# Side-chain preferences of a minibinder against YybR

A phenylalanine ringed by arginines marks the site studied here on YybR, an uncharacterized HTH-type transcriptional regulator from Bacillus subtilis. The binder, a 66-residue miniprotein, lays two helices across this surface.

Target sequence: MSEKKNIYPNKEGCPVEFTLDVIGGKWKGILFYHMIDGKKRFNEFRRICPSITQRMLTLQLRELEADGIVHREVYHQVPPKVEYSLTEFGRTLEPIVLQMKEWGESNRDVLESYRSNGLVKDQQK

Starting binder: PSIAELSREMDRLEQEIEYYMAIRKAIPDENSPEYKRVDDKLDELHFQFTMVDQQYEKAKAEAAAQ

A model of the two together, with the target as the first chain:
Amino acid sequence: MSEKKNIYPNKEGCPVEFTLDVIGGKWKGILFYHMIDGKKRFNEFRRICPSITQRMLTLQLRELEADGIVHREVYHQVPPKVEYSLTEFGRTLEPIVLQMKEWGESNRDVLESYRSNGLVKDQQK
Amino acid sequence: PSIAELSREMDRLEQEIEYYMAIRKAIPDENSPEYKRVDDKLDELHFQFTMVDQQYEKAKAEAAAQ
Repeated sequence: MSEKKNIYPNKEGCPVEFTLDVIGGKWKGILFYHMIDGKKRFNEFRRICPSITQRMLTLQLRELEADGIVHREVYHQVPPKVEYSLTEFGRTLEPIVLQMKEWGESNRDVLESYRSNGLVKDQQK
Repeated sequence: PSIAELSREMDRLEQEIEYYMAIRKAIPDENSPEYKRVDDKLDELHFQFTMVDQQYEKAKAEAAAQ
């Protein structure tokens, strides 16, 4: 496995890489997007993303919280309720996530066409 | 508790959450008392899961620091 050469002279690496470390992967952008219009409970995330496991959901939300993007509020009632919302800092990512949504909406058919046209898609997955 | 014991507890909670999610999916009226009861149970299980997850992550971090 080849090492990837860092072409940026500082130790922080590529700025796009830093952004992807925060919001990248399959789930974080989806979870973020669905918090734009307000706070959510885990049940709402499980309805939106039925294939996500509880472990993965909890991991993703914890990492977003640790990065200061998401606020986790625990209401100590019976039963306890946990709510997740975007922080002020987290909302600075909103334009990026909305652009991801826009690209997805505009290009879904084109991408599905490429993916449908060959067996290479099955091997590349 | 050990990292392995905490992982097994999270697996148990995941199975219980999946069980109640399947029950909830079968209840068509989201405003019914039955739906609300299952939804409350799921909130309780999620909270328990987050507590065990915090213990698990702490135990992993402590082991890695050694």

The structures and binding effects described here are model predictions, and experiments might show otherwise. Each variant edits the running best, initially the starting binder, and is compared with it.

## The aromatic face and its charged borders

The first variant combines M21Y, R24D, E44Y and F49D. The binder's Met21 rests on target Arg46, Arg24 hydrogen-bonds to target Asn43 near Arg47, Glu44 grazes target Pro79 and Pro80, and Phe49 covers target Gln54, Arg55 and Thr58. The combination scores below the start. Both tyrosines find contacts and Asp24 pairs with target Arg47, but Asp49 keeps only a hydrogen bond to target Gln54. Lost aromatic packing may outweigh the gains, though no edit is isolated.

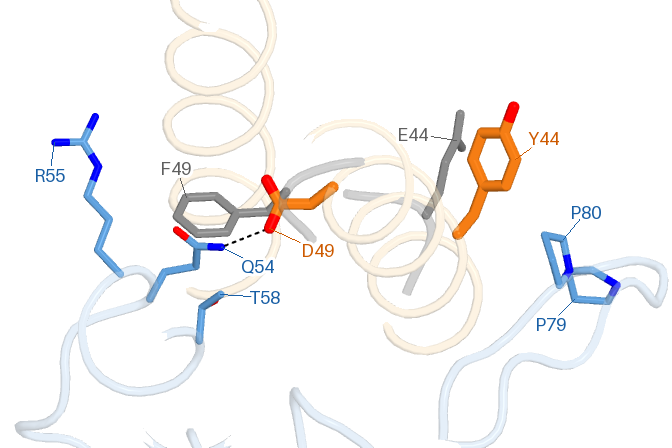
F49D and E44Y beside target Gln54, Arg55, Thr58, Pro79 and Pro80, with old side chains gray, new ones orange and target residues blue. In every panel, a dashed line is a polar contact in that particular model; the text counts only contacts that most of the models share.

D40E, F49Y and A61E alter the same phenylalanine, an aspartate lying on target Pro79, and an alanine without a steady partner. This variant underperforms in silico. Glu40 still meets the proline, but Tyr49 loses target Arg55, and Glu61 approaches target Glu3. Reduced packing and like-charge repulsion are both plausible costs.

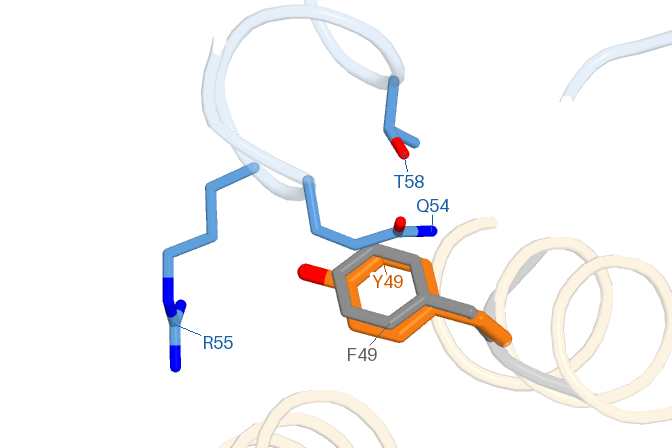
F49Y beside target Gln54, Arg55 and Thr58.

S7Y, D11Y, D43Y and T50E all replace partners of target arginines: Ser7 and Asp11 engage Arg55, Asp43 pairs with Arg41, and Thr50 hydrogen-bonds to Arg72. The result comes out far behind in the prediction. Glu50 gains a salt bridge to target Arg72, but those of Asp11 and Asp43 disappear. Neutral rings probably substitute poorly for carboxylates here.

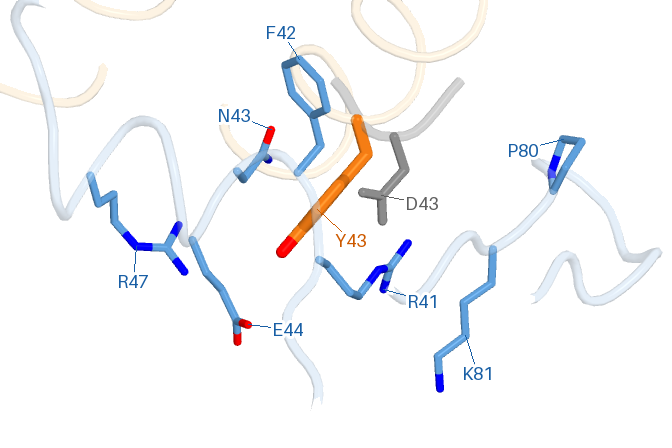
D43Y among target Arg41, Phe42, Asn43 and neighboring residues.

F47W enlarges a ring seated on target Val74, Pro80 and Val82. The edit is expected to hurt. Tryptophan touches the same residues, so its contacts do not explain the loss, although its bulk may shift the binder.

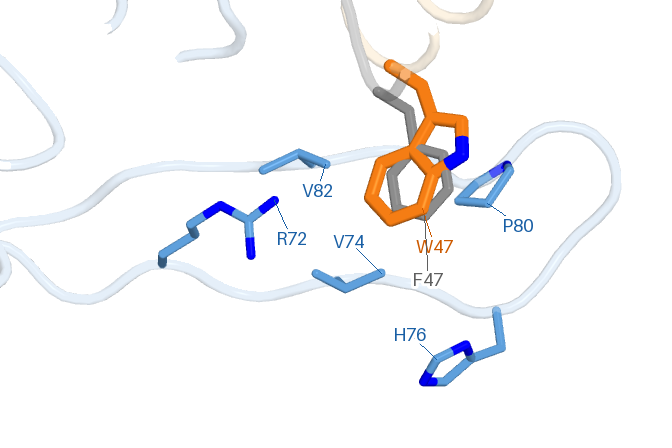
F47W against target Val74, His76, Pro80 and Val82.

M21Q places an amide where methionine lies along target Arg46. It scores below the running best, even though Gln21 keeps that contact and adds a hydrogen bond. An exposed hydrogen bond competes with water and may be worth less than methionine's nonpolar surface.

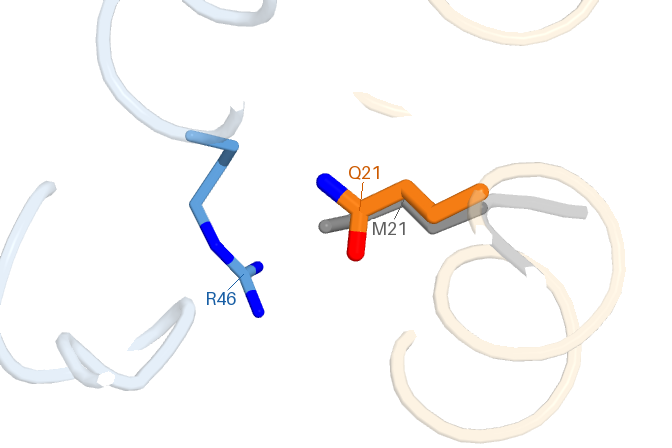
M21Q beside target Arg46.

M10D, D11E and Q54W change the binder's Met10 and Asp11, both partners of target Arg55, and its own Gln54, which only brushes target Arg72. The variant scores far below the start. It cannot be placed reliably on the target, so contacts offer no explanation.

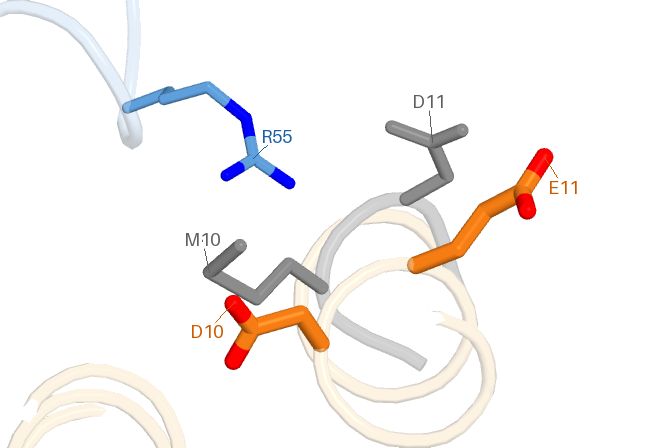
M10D and D11E near target Arg55.

## Around target Phe42 and Gln54

H46S shortens a histidine that lies against target Phe42, Val82 and Tyr84 and hydrogen-bonds to target Gln54 and Tyr84. This edit outperforms the start in silico and is carried forward. Ser46 retains the Phe42 contact and the Gln54 bond, while binder Glu14 gains a salt bridge to target Arg46 and binder Met21 reaches target Pro50. Despite its extensive contacts, the rigid imidazole may prevent the helices from settling.

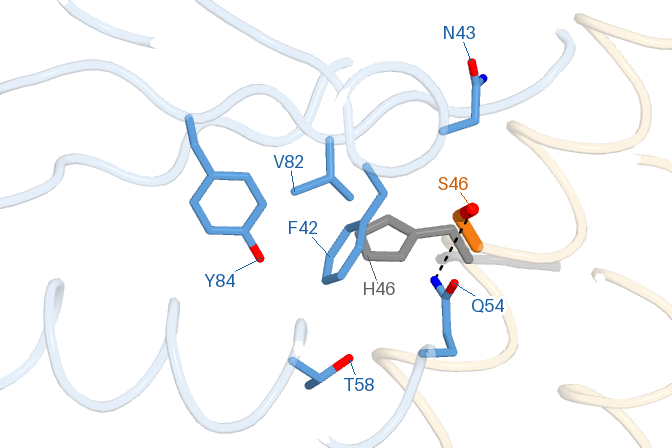
H46S among target Phe42, Gln54, Val82 and Tyr84.

E14S replaces that glutamate, which also touches target Thr53 and Gln54. The prediction is essentially level, and Glu14 stays. Ser14 makes only glancing contact with target Gln54, suggesting that the glutamate's interactions bring little net benefit.

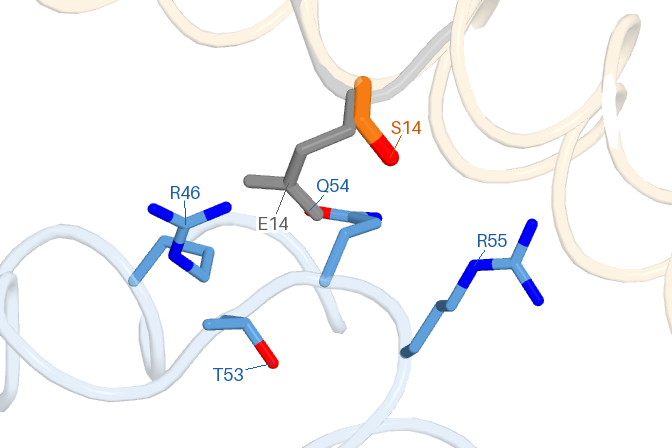
E14S near target Arg46, Thr53, Gln54 and Arg55.

S7D, S46M and T50W come together. Beforehand, Ser7 bonds to target Arg55, Ser46 meets target Phe42 and Gln54, and Thr50 meets target Phe42 and Arg72. The variant comes out slightly ahead in the prediction and becomes the running best. Asp7 forms a salt bridge with Arg55, Met46 extends to target Asn43 and Arg46, and Trp50 spans target Phe42, Thr58, Arg62 and Arg72. Charge pairing and an indole among arginines are both chemically favorable, but their contributions cannot be separated.

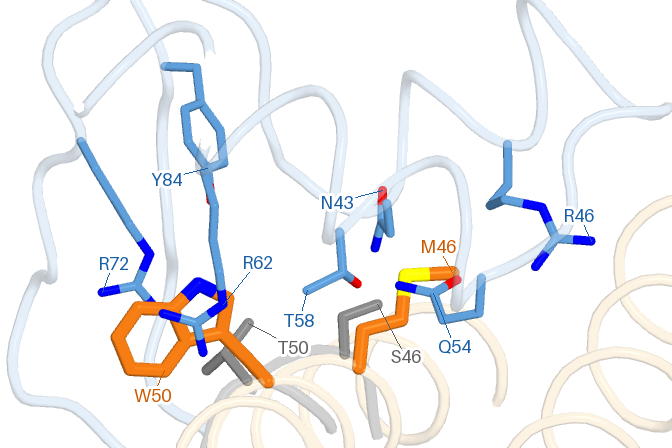
T50W and S46M with target Asn43, Arg46, Gln54, Thr58, Arg62 and Arg72.

## The flanks at target Arg47 and Arg55

R24D, Y35Q and D40M alter Arg24, which lies against target Arg47, Tyr35, which grazes it, and Asp40 on target Pro79. Together they are expected to hurt. Asp24 turns a like-charge contact into a salt bridge, and the other two keep similar contacts, while binder Glu14 loses interactions. Both variants containing R24D fall behind, so this apparent charge repair has no demonstrated benefit, although it is not tested alone.

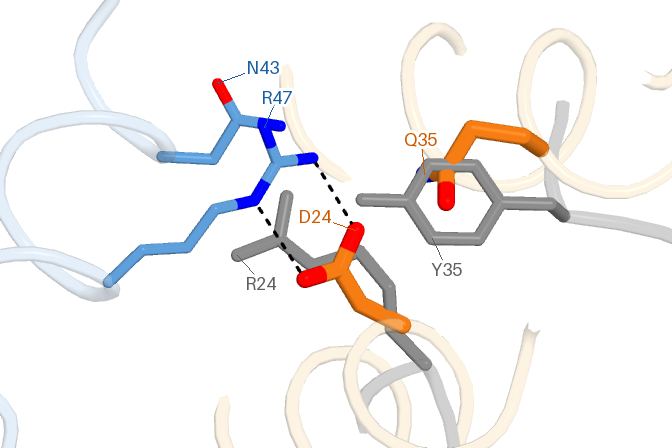
R24D and Y35Q near target Asn43 and Arg47.

M10Q replaces the methionine resting on target Arg55. It scores about level with the running best and is not kept. Gln10 preserves the packing and adds a hydrogen bond, while binder Trp50 loses some contacts. A long neutral side chain may be all that position 10 requires.

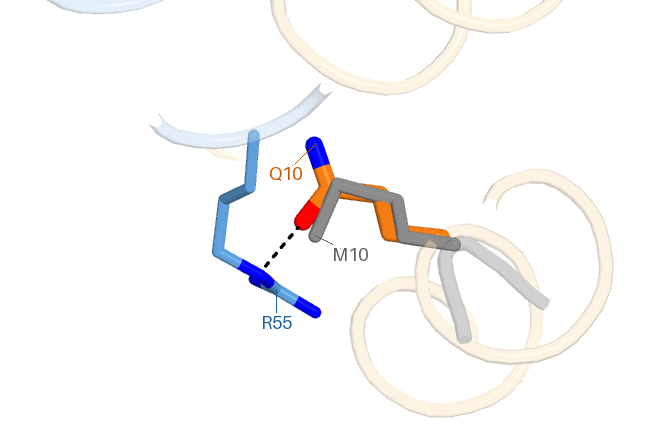
M10Q beside target Arg55.

## The middle of helix 2 and its neighbors

E14H, M46N and F47D replace Glu14, by target Arg46 and Thr53 through Arg55, Met46, over target Phe42 and its neighbors, and Phe47, on target Pro80 and Val82. The variant underperforms by a wide margin in silico, with no dependable binding geometry. Putting a carboxylate on the nonpolar patch is a possible cause, but contacts cannot confirm it.

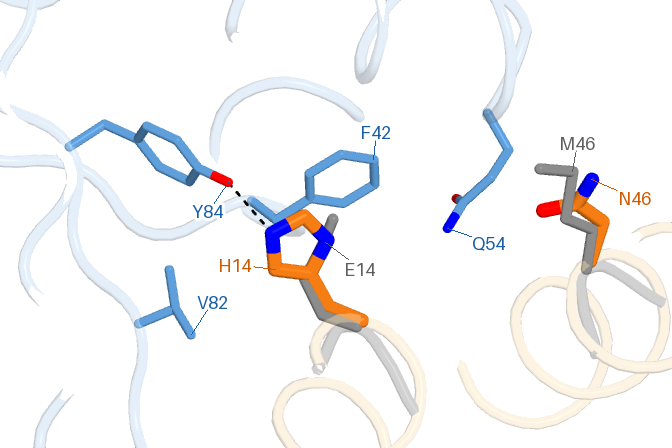
E14H and M46N near target Phe42, Gln54, Val82 and Tyr84, with the old binder laid onto the new pose.

D40E, F49Y and W50L change the aspartate on target Pro79, the ring over target Gln54, Arg55 and Thr58, and the indole between target Phe42, Arg62 and Arg72. This variant scores slightly below the running best. Glu40 keeps its contact, Tyr49 trades Thr58 for a bond to the Arg55 backbone, and Leu50 packs against target Phe42, Thr58 and Val82 but misses the arginines. D40E and F49Y also appear in an earlier unfavorable variant, so leucine need not be responsible.

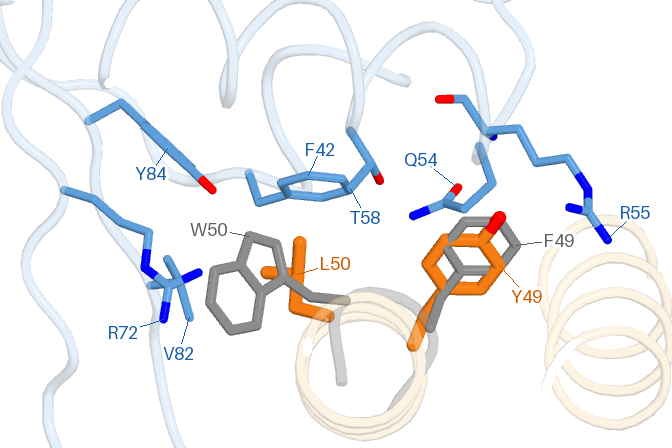
W50L and F49Y with target Phe42, Gln54, Arg55, Thr58, Arg72 and Val82.

D7S, M46G, W50F and Q55M alter the aspartate paired with target Arg55, the methionine and tryptophan on target Phe42, and a glutamine with no steady contact. The prediction hardly changes, and the running best stands. Ser7 hydrogen-bonds to Arg55, Gly46 scarcely reaches the target, and Phe50 covers target Phe42, Arg72, Val74 and Val82. The packing of Met46 thus seems dispensable, unless the other edits compensate.

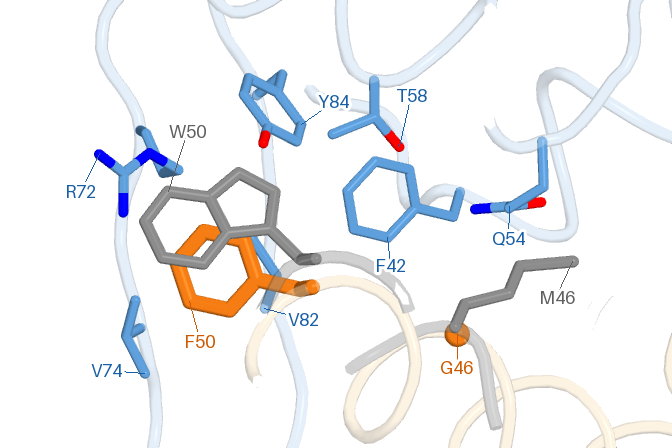
W50F and M46G among target Phe42, Gln54, Arg72, Val74 and Val82.

E9R, E18Q, D40N and M46S change Glu9, which has no steady partner, Glu18, paired with target Arg46, Asp40 on target Pro79, and Met46 over target Phe42. The variant scores above the running best and replaces it. Arg9 remains free, Gln18 and Asn40 only skim their former partners, and Ser46 touches Phe42 alone, while binder Arg24 regains hydrogen bonding to target Asn43. The gain agrees with the earlier benefit of serine, but any of these edits could contribute.

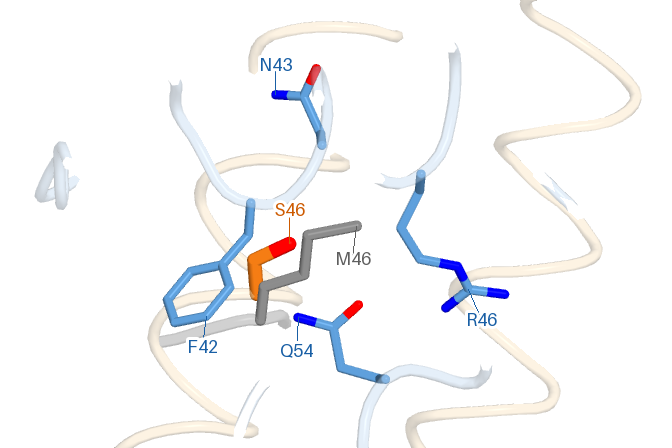
M46S beside target Phe42, Asn43, Arg46 and Gln54.

Q18K, S46D and Q55A replace the glutamine skimming target Arg46, the serine on target Phe42, and the binder's uninvolved Gln55. The variant comes out behind in the prediction. Lys18 and Ala55 make no steady contact, whereas Asp46 adds a salt bridge to target Arg46 and bonds to target Asn43 and Gln54. Stripping water from a carboxylate beside Phe42 may cost more than these bonds return, and the lysine may be unwelcome near a positive surface.

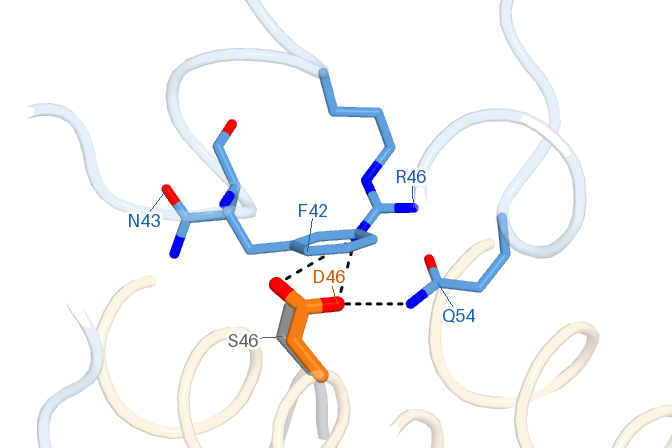
S46D beside target Phe42, Asn43, Arg46 and Gln54.

## The whole interface

The best design carries S7D, E9R, E18Q, D40N, H46S and T50W, and it scores far above the start, with a confidently predicted interface.

Final binder: PSIAELDRRMDRLEQEIQYYMAIRKAIPDENSPEYKRVDNKLDELSFQFWMVDQQYEKAKAEAAAQ

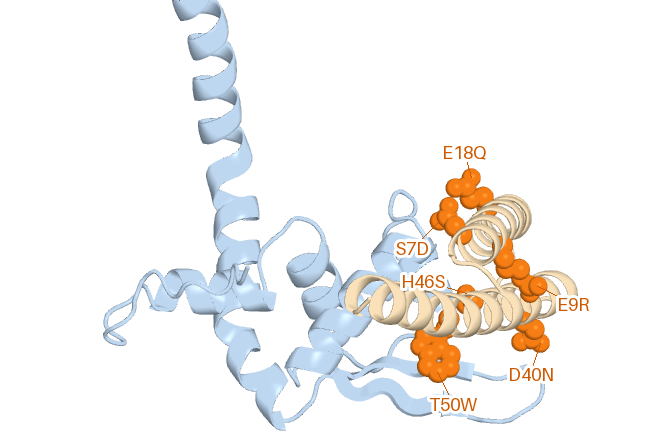
The final complex, with the target pale blue, the binder pale orange and side chains that differ from the start as orange spheres.

The predictions favor an aromatic center bordered by carboxylates. Binder Phe47 lies on target Pro80 and Val82, Phe49 on target Gln54 and Arg55, and Trp50 on target Phe42 and Arg72, where phenylalanine may also serve. Position 46 appears to suit a small neutral side chain, and serine in place of histidine is the only improvement traced to a single edit. Around this center, binder Asp7 and Asp11 pair with target Arg55, Asp39 and Asp43 with target Arg41, and Asp53 and Glu57 with target Arg62. Methionine is preferred at binder position 21, whereas position 10 tolerates glutamine and position 14 serine.

The predictions disfavor tryptophan at binder position 47 and glutamine at 21. With less certainty, because the edits come in groups, they also disfavor aspartate at 46, 47 or 49, charge reversal at 24, and tyrosine in place of Asp11 or Asp43. An added hydrogen bond or salt bridge is not, by itself, a reason to expect tighter binding to this target.